# Designing a nanobody against a GAF domain

The target is a GAF domain-containing protein from Silicimonas sp.

Target sequence: MQSNVDRRTGWISRGNSTSLCSVVRDHVGPVSINDLSSREDLTGAIERRRYGAVSYLGAPVFGPHGEVAGVLAAMTSVVHCWSRRERELVSDHAFLLSEQIMLGAALQTLKLLSRERTAFSTIN

Starting nanobody (both chains are numbered sequentially): DVQLQASGGGSVQAGGSLRLSCVASQNLSNPVGMGWYRQVPGSQRERVALIFGGLLFPAGSVEGRFTISRDNAKNSIYLQMNNLKPEDSAVYYCRAAEYGSYWGQGTQVTVSS

Co-folded model of the target and the binder:
């Protein structure tokens, strides 16, 4: 069987109003769509128009202040019934990315405080 | 599928404290987005706090006065509300955001001056 299926996974930046990322952002939770053709409210989504997405699985990635900073998504060009394992995998990785962002922000704060302490000590 | 039961609302004087509880009918997968929302009549629901896995995100509008927590052994989340103000008066809802959106029954919080 031949298919034009293009499977994509990875980090998708915080979406604009014309992307499926906005559905995840507004839901503030994971989104699973087995068949985008049944979603007439989403006919304008860039994932459908530019990338030919027919199925979509997305989970939010949170930034340091609880905003949805991005979306981790998987999509295919055919109808796909997302399994529990696939859904959990995407959500687990979105959580790990959110932890990395939180850790990065905390480390940057510590670096700034350390530089201020060093500069203050040198003056004295 | 998932049923949420919120409790702990009531009347309190300004400056007082309340603790809201929300019990889920079944264990939820981790990480799951759970949170507290509030609504004043005529307004949209406002997110007050979010918990996602082990990450806690209180809303800026409550500025450190509210603390969300989770007890996985009891399938529960809590909202500790301190230094309550009359503008905190609202119906409070808990939510679980899996691949569906599940809402608890509201619990009224009333803060008198």
């Amino acid at each position: 069987m031949q298919s034009n299926v293009d499977r994509r996974t990875g980090w998708i930046s915080r979406g604009n109003s014309t992307s499926l990322c906005s559905v995840v952002r507004d839901h503030v939770g994971p989104v699973s769509i087995n068949d985008l053709s049944s979603r007439e409210d989403l006919t304008g989504a860039i994932e459908r128009r530019r990338y030919g997405a027919v199925s979509y699985l997305g989970a939010p990635v949170f930034g340091p202040h609880g905003e949805v900073a991005g979306v981790l998504a998987a999509m295919t060009s055919v109808v796909h019934c997302w399994s529990r394992r696939e859904r959990e995998l995407v959500s687990d990785h979105a959580f790990l990315l959110s932890e990395q962002i939180m850790l990065g922000a905390a480390l940057q704060t510590l670096k700034l405080l350390s530089r201020e302490r060093t500069a203050f000590s040198t003056i004295n | 599928d998932v049923q949420l039961q919120a409790s702990g609302g009531g009347s309190v004087q300004a400056g007082g404290s309340l603790r809201l509880s929300c019990v889920a009918s079944q264990n939820l997968s981790n990480p799951v987005g759970m949170g507290w929302y509030r609504q004043v009549p005529g307004s949209q629901r406002e997110r007050v706090a979010l918990i996602f896995g082990g990450l806690l995100f209180p809303a800026g509008s409550v500025e450190g006065r509210f603390t969300i927590s989770r007890d996985n052994a009891k399938n529960s989340i809590y909202l500790q509300m301190n230094n309550l103000k009359p503008e905190d008066s609202a119906v409070y809802y808990c939510r679980a955001a899996e691949y569906g959106s599940y809402w608890g029954q509201g619990t009224q919080v009333t803060v008198s001056s």

All structures and binding effects described here are predicted by computation, and none has been measured in a laboratory.

## The binder's CDR2 and CDR3 surfaces

Q: What does S101→A do in the binder's CDR3?

A: Predicted affinity decreases sharply relative to the baseline, the best design so far, which for now is the starting nanobody. Binder S101 only grazes target H27, yet with alanine the complex can no longer be modelled reliably. So light a contact does not explain the loss, and the serine stays.

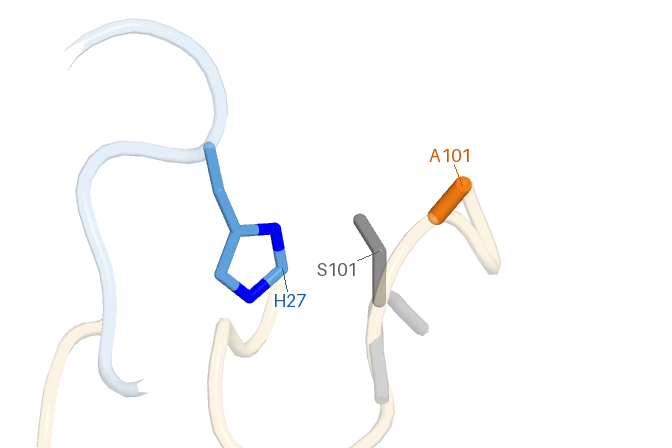
S101→A near target H27, overlaid on the baseline pose, with the old side chain in gray, the new one in orange and target residues in blue. In every panel, a dashed line is a polar contact in that particular model; some don't hold up in repeat predictions, and the text doesn't count them.

Q: How does the binder respond to L55→F/G100→A, in CDR2 and CDR3?

A: Computed binding is essentially unchanged. Binder L55 lies along a target helix, against F95, S98, E99 and M102, whereas phenylalanine meets M102 and L103. Binder position 100 still only brushes target H27, and binder F57 trades target F62 for H65. The new contacts may roughly offset the old, and neither replacement is kept.

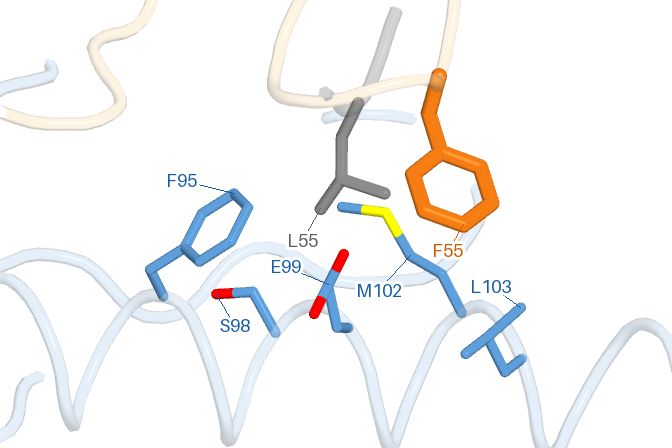
L55→F with target F95, S98, E99, M102 and L103.

Q: What about L55→P at the same CDR2 position?

A: Computed binding goes down, and no dependable pose emerges. Proline cannot reach as far as leucine toward target F95 and M102, and its ring restricts the backbone. Either effect could unsettle the loop, so the baseline retains leucine.

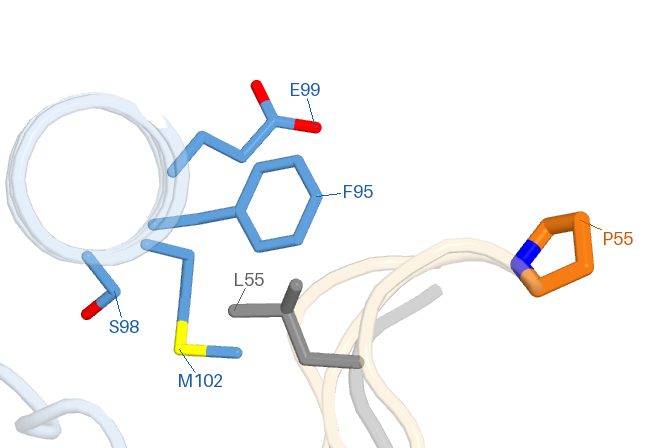
L55→P overlaid on the baseline pose, beside target F95, S98, E99 and M102.

Q: What follows from Y99→P in the binder's CDR3?

A: Predicted affinity decreases steeply. Binder Y99 nestles against target P30, V31, S32, L57 and R87, and hydrogen-bonds to target S91 and the R87 backbone. Proline has neither the broad ring nor the hydroxyl, which probably explains why this design finds no reliable placement. Tyrosine stays.

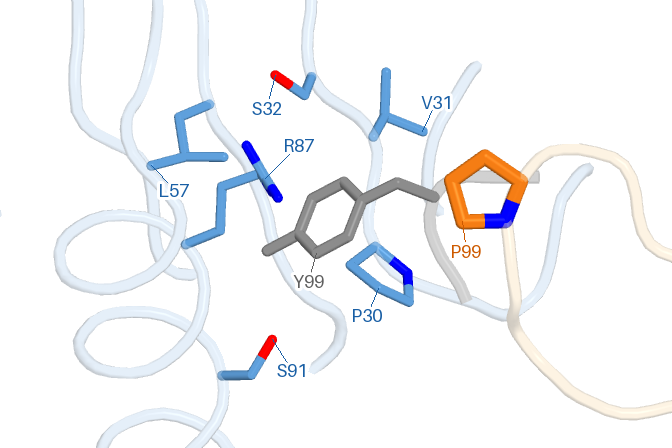
Y99→P overlaid on the baseline pose, with target P30, V31, S32, L57, R87 and S91.

Q: How does F52→E in the binder's CDR2 fare?

A: There is a large decrease in predicted affinity. Binder F52 rests against the rings of target F62 and F95, while the glutamate design has no trustworthy pose. Burying a carboxylate against nonpolar rings would strip away its water without supplying a partner, a likely cause of the loss. The baseline stands.

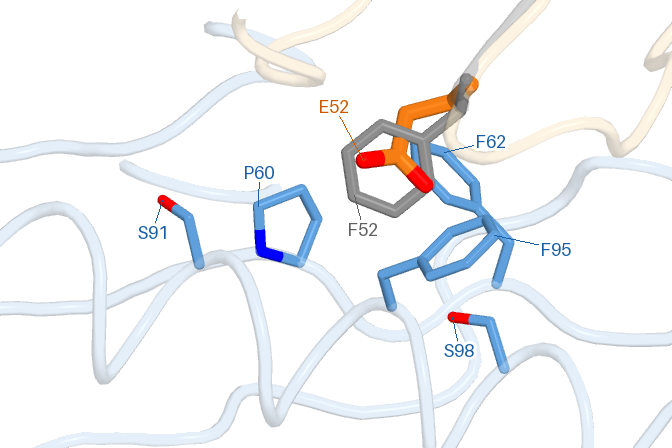
F52→E overlaid on the baseline pose, near target F62 and F95.

## Around target H27, F62 and S91

Q: What happens with E98→D in the binder's CDR3?

A: Predicted affinity increases, and this design becomes the baseline. Both residues hydrogen-bond to target H27 through their backbone, so the contacts do not explain the gain. Aspartate keeps the negative charge on a shorter, less flexible side chain, which may suit the loop's bound shape.

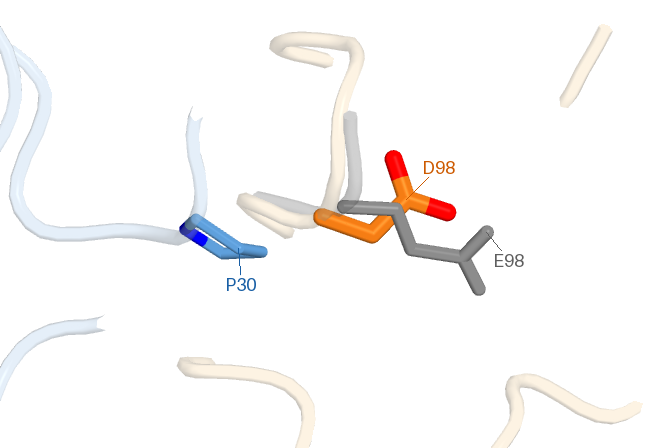
E98→D beside target P30.

Q: What is the effect of F57→Q in the binder's CDR2?

A: Computed binding goes down a long way. Binder F57 spans target F62, the loop residues P64 and G66, and M102 on the helix. Glutamine yields no convincing pose, probably because a flexible, polar side chain covers this largely nonpolar surface poorly. Phenylalanine remains.

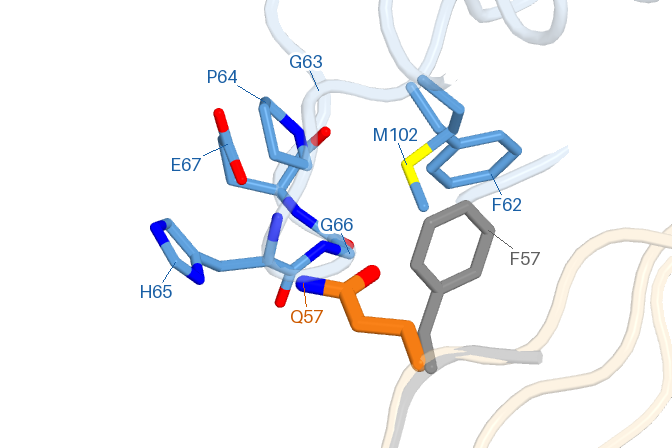
F57→Q overlaid on the baseline pose, with target F62, P64, G66 and M102.

Q: How does the binder do with F57→D/D98→R?

A: Predicted affinity decreases greatly, and the binder's placement becomes uncertain. One replacement puts a charge where a ring covered target F62, P64, G66 and M102. The other reverses the charge of the residue whose backbone bonds to target H27. Either could be responsible, and both are discarded.

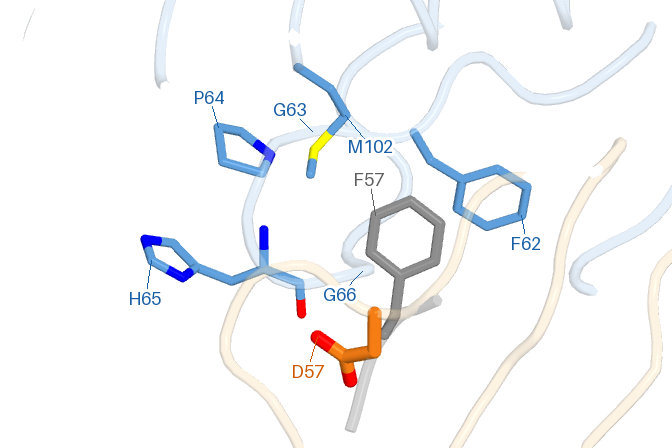
F57→D overlaid on the baseline pose, with target F62, P64, G66 and M102.

Q: And with P31→L/D98→N, in its CDR1 and CDR3?

A: Computed binding goes down markedly. In the baseline, binder P31 sits against target S91 and F95, and binder D98 bonds to target H27, but this design has no reliable pose. Leucine adds bulk and frees the backbone, while asparagine removes a charge with little change in shape. Their effects cannot be separated, and neither is kept.

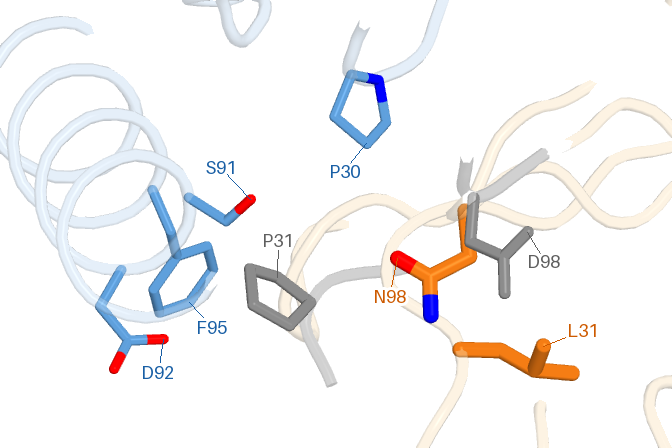
P31→L/D98→N overlaid on the baseline pose, with target P30, S91, D92 and F95.

## The target helix and the binder's CDR3

Q: What does P31→T/G53→R do in the binder's CDR1 and CDR2?

A: Computed binding goes up, and both replacements join D98 in the baseline. Binder position 31 shifts from touching target S91 and F95 to touching E88 and S91. Binder G53 hardly reached target F95, but arginine lies against F95 and D92, hydrogen-bonds to S91 and forms a salt bridge with D92. Binder L55 meanwhile loses target M102.

A long side chain with a positive tip plausibly suits this helix, where an acid sits close to an aromatic ring. The gain belongs to the pair, however, since neither replacement is tested alone.

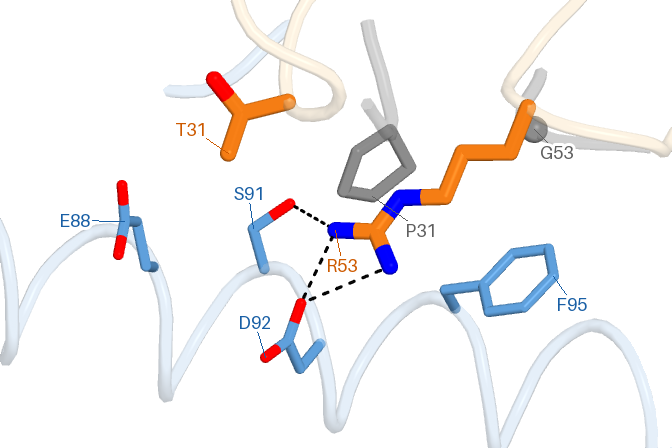
P31→T/G53→R with target E88, S91, D92 and F95.

Q: What comes of D98→H in the binder's CDR3?

A: Predicted affinity decreases substantially, with no dependable pose in which to find the backbone bond to target H27. Histidine could supply the same backbone atoms, so its bulk or lack of negative charge is the likelier problem. That reading also fits the earlier designs carrying arginine or asparagine here, although each had a second replacement. Aspartate stays.

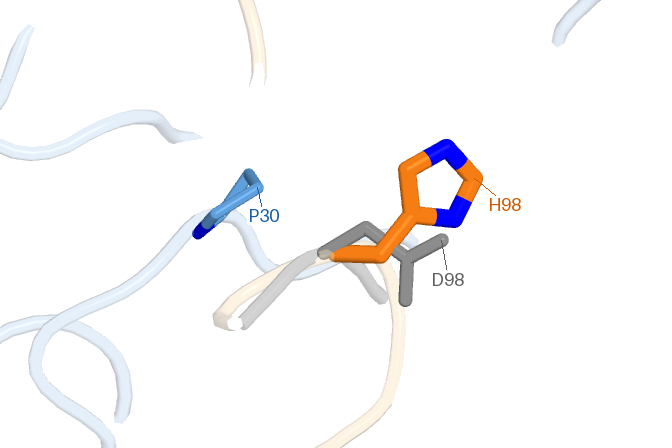
D98→H beside target P30.

Q: How does binder Y99→P behave on the current baseline?

A: Again computed binding goes down sharply, and the complex cannot be placed with confidence. Here binder Y99 lacks its earlier hydrogen bonds but still lies against target P30, V31, S32, L57 and R87. This suggests that the ring's packing, or a backbone shape that proline cannot adopt, matters more than those bonds. Tyrosine is retained.

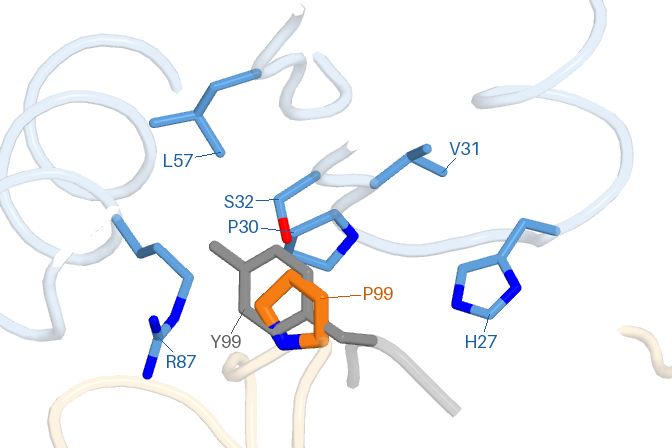
Y99→P with target H27, P30, V31, S32, L57 and R87.

Q: What does G100→T do next door in the binder?

A: Predicted affinity holds about level. Like glycine, threonine only skims target H27, while binder R53 loses its packing against target D92 but keeps the salt bridge. Position 100 seems to have room for a small side chain without profiting from it, so the baseline keeps glycine.

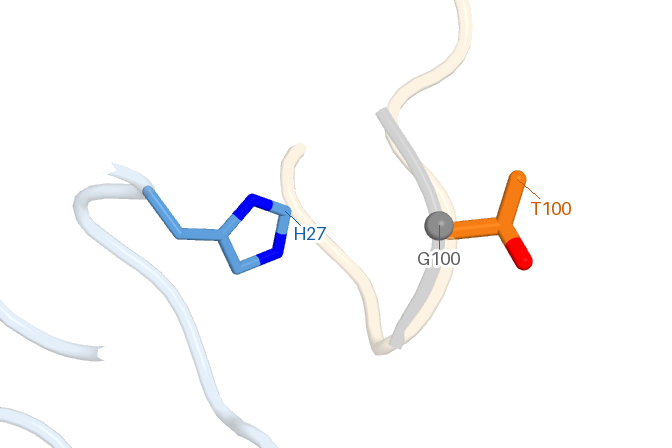
G100→T near target H27.

## The surface formed by target F62, F95 and M102

Q: How does F52→M in the binder's CDR2 compare?

A: Computed binding barely moves. Methionine keeps the contact with target F95 but gives up F62. Elsewhere, binder L55 regains target M102, and binder T31 and R53 lose their hold on target S91. Set beside the glutamate result, this suggests that position 52 needs nonpolar bulk more than an aromatic ring. The baseline continues with phenylalanine.

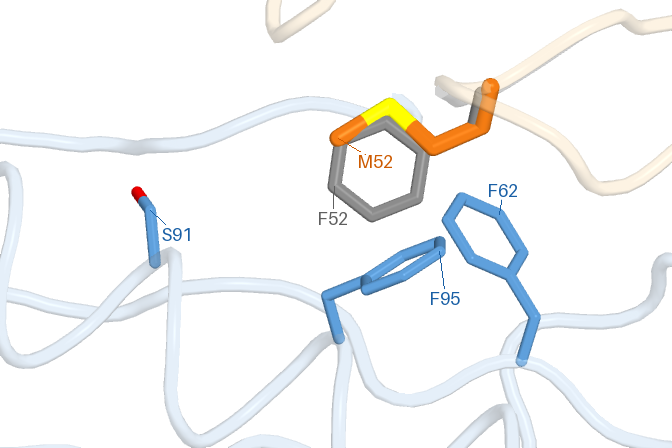
F52→M with target F62, S91 and F95.

Q: What about F57→S in the same binder loop?

A: Predicted affinity decreases heavily, and no credible pose remains. Binder F57 now covers target F62, P64, H65, G66 and M102, a surface far too broad for serine. Every design with a polar residue here has lost much of its computed binding, which points to a need for a large nonpolar group. F57 stays.

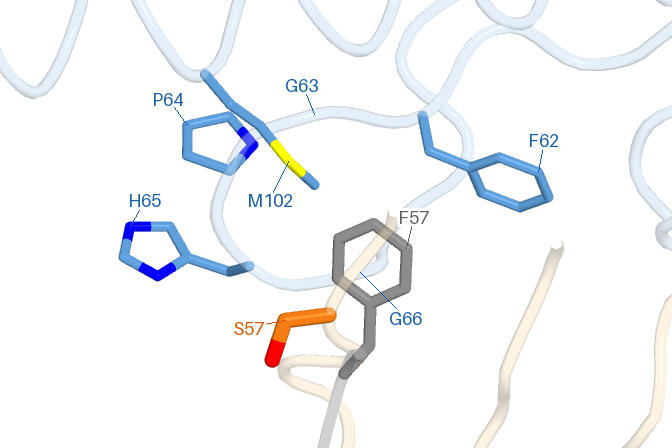
F57→S with target F62, P64, H65, G66 and M102.

Q: What results from L55→Y/A97→L in the binder's CDR2 and CDR3?

A: Computed binding goes down steeply. Where binder L55 touched target F95 and S98, tyrosine meets F95 and M102 and hydrogen-bonds to E99. Binder A97 lightly touched target H27 through P30, and leucine just reaches V28, P30 and F62. Binder Y99 recovers its bonds to target R87 and S91, but binder T31 and R53 lose target S91, and binder F57 loses target F62.

The larger side chains may push the binder out of its fit, though neither can be blamed individually. New hydrogen bonds alone do not guarantee higher predicted affinity, and both replacements are dropped.

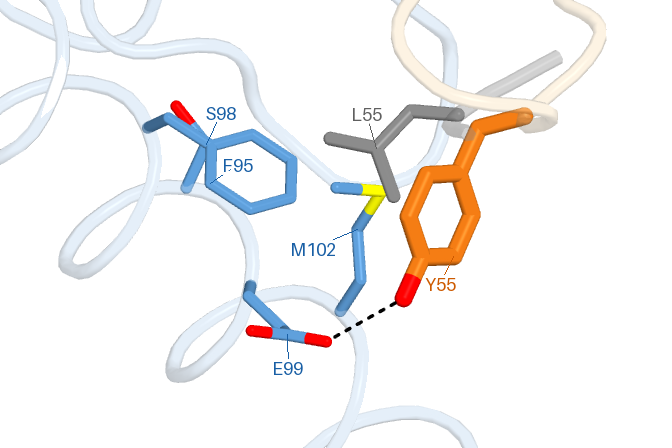
L55→Y with target F95, S98, E99 and M102.

## The target's H27–V28 stretch

Q: What does R95→S do in the binder's CDR3?

A: It brings a large decrease in predicted affinity. Binder R95 hydrogen-bonds to both the backbone and the side chain of target H27. Serine is probably too short to reach either, and the design has no reliable pose. Arginine remains.

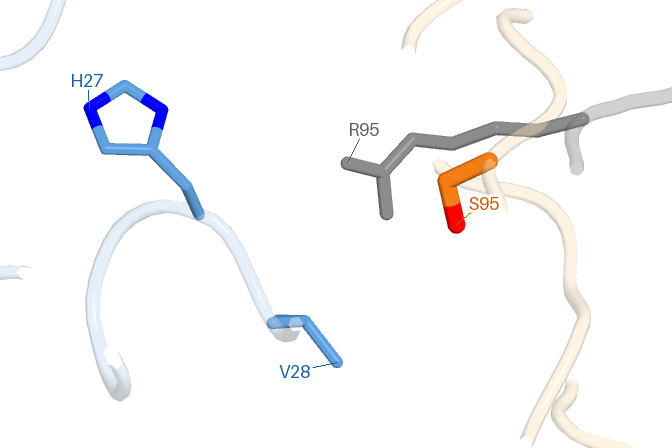
R95→S with target H27 and V28.

Q: How does G33→T in the binder's CDR1 turn out?

A: Predicted affinity increases greatly, making this design the baseline. Glycine had no consistent contact with the target, whereas threonine hydrogen-bonds to the backbone of target V28 and packs against that residue. Binder L50 now reaches target V28 too. Threonine offers both a hydroxyl and a methyl group, so it probably fills a gap while satisfying a polar backbone group.

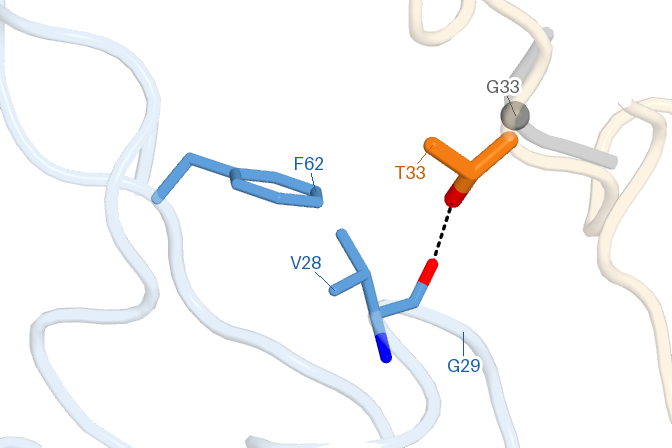
G33→T with target V28, G29 and F62.

Q: What does binder S101→A do on this baseline?

A: Computed binding stays about the same, so serine is kept. Either residue only grazes target H27, and binder T33 shifts its packing from target V28 to F62. The same replacement caused a large predicted loss in the starting nanobody. Perhaps the improved interface tolerates a disturbance that the original could not, though the contacts do not establish this.

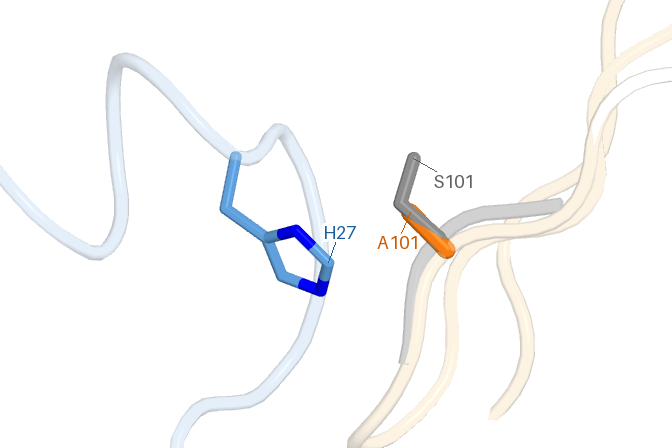
S101→A near target H27.

## What the target wants from a binder

The best design carries P31→T/G33→T/G53→R/E98→D. Its predicted affinity is far higher than that of the starting nanobody, and its interface is modelled with confidence.

Final sequence: DVQLQASGGGSVQAGGSLRLSCVASQNLSNTVTMGWYRQVPGSQRERVALIFRGLLFPAGSVEGRFTISRDNAKNSIYLQMNNLKPEDSAVYYCRAADYGSYWGQGTQVTVSS

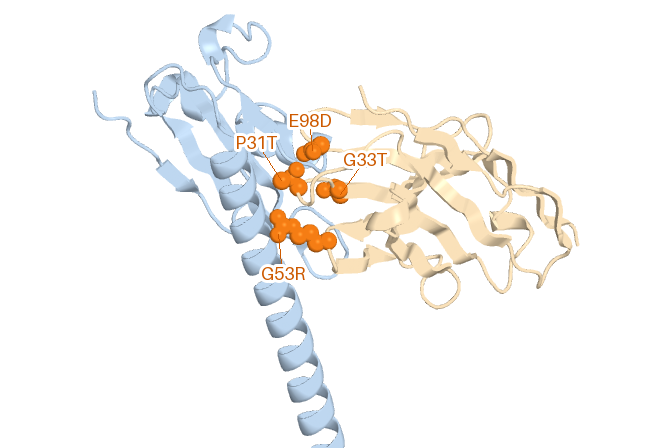
The final complex, with the target in pale blue, the binder in pale orange and the side chains that differ from the start as orange spheres.

The predictions favor nonpolar cover over target F62, F95 and the P64–G66 loop. That means phenylalanine at binder position 57, phenylalanine or methionine at 52, and leucine at 55, supported by binder L50. Framework residue R47 of the binder also bonds to the target G66 backbone, though it is never varied.

Along target H27 through S32, they favor binder R95 for its hydrogen bonds, a short acid at 98, tyrosine at 99 and threonine at 33, the source of the largest predicted gain. Facing target E88, S91 and D92, they favor binder T31 and R53 together. Binder positions 100 and 101 accept the small replacements tried on the later baselines, with no computed benefit.

The predictions argue against a charge at binder position 52, polar residues at 57, proline at 55 or 99, serine at 95, giving up the acid at 98, and enlarging 55 and 97 together.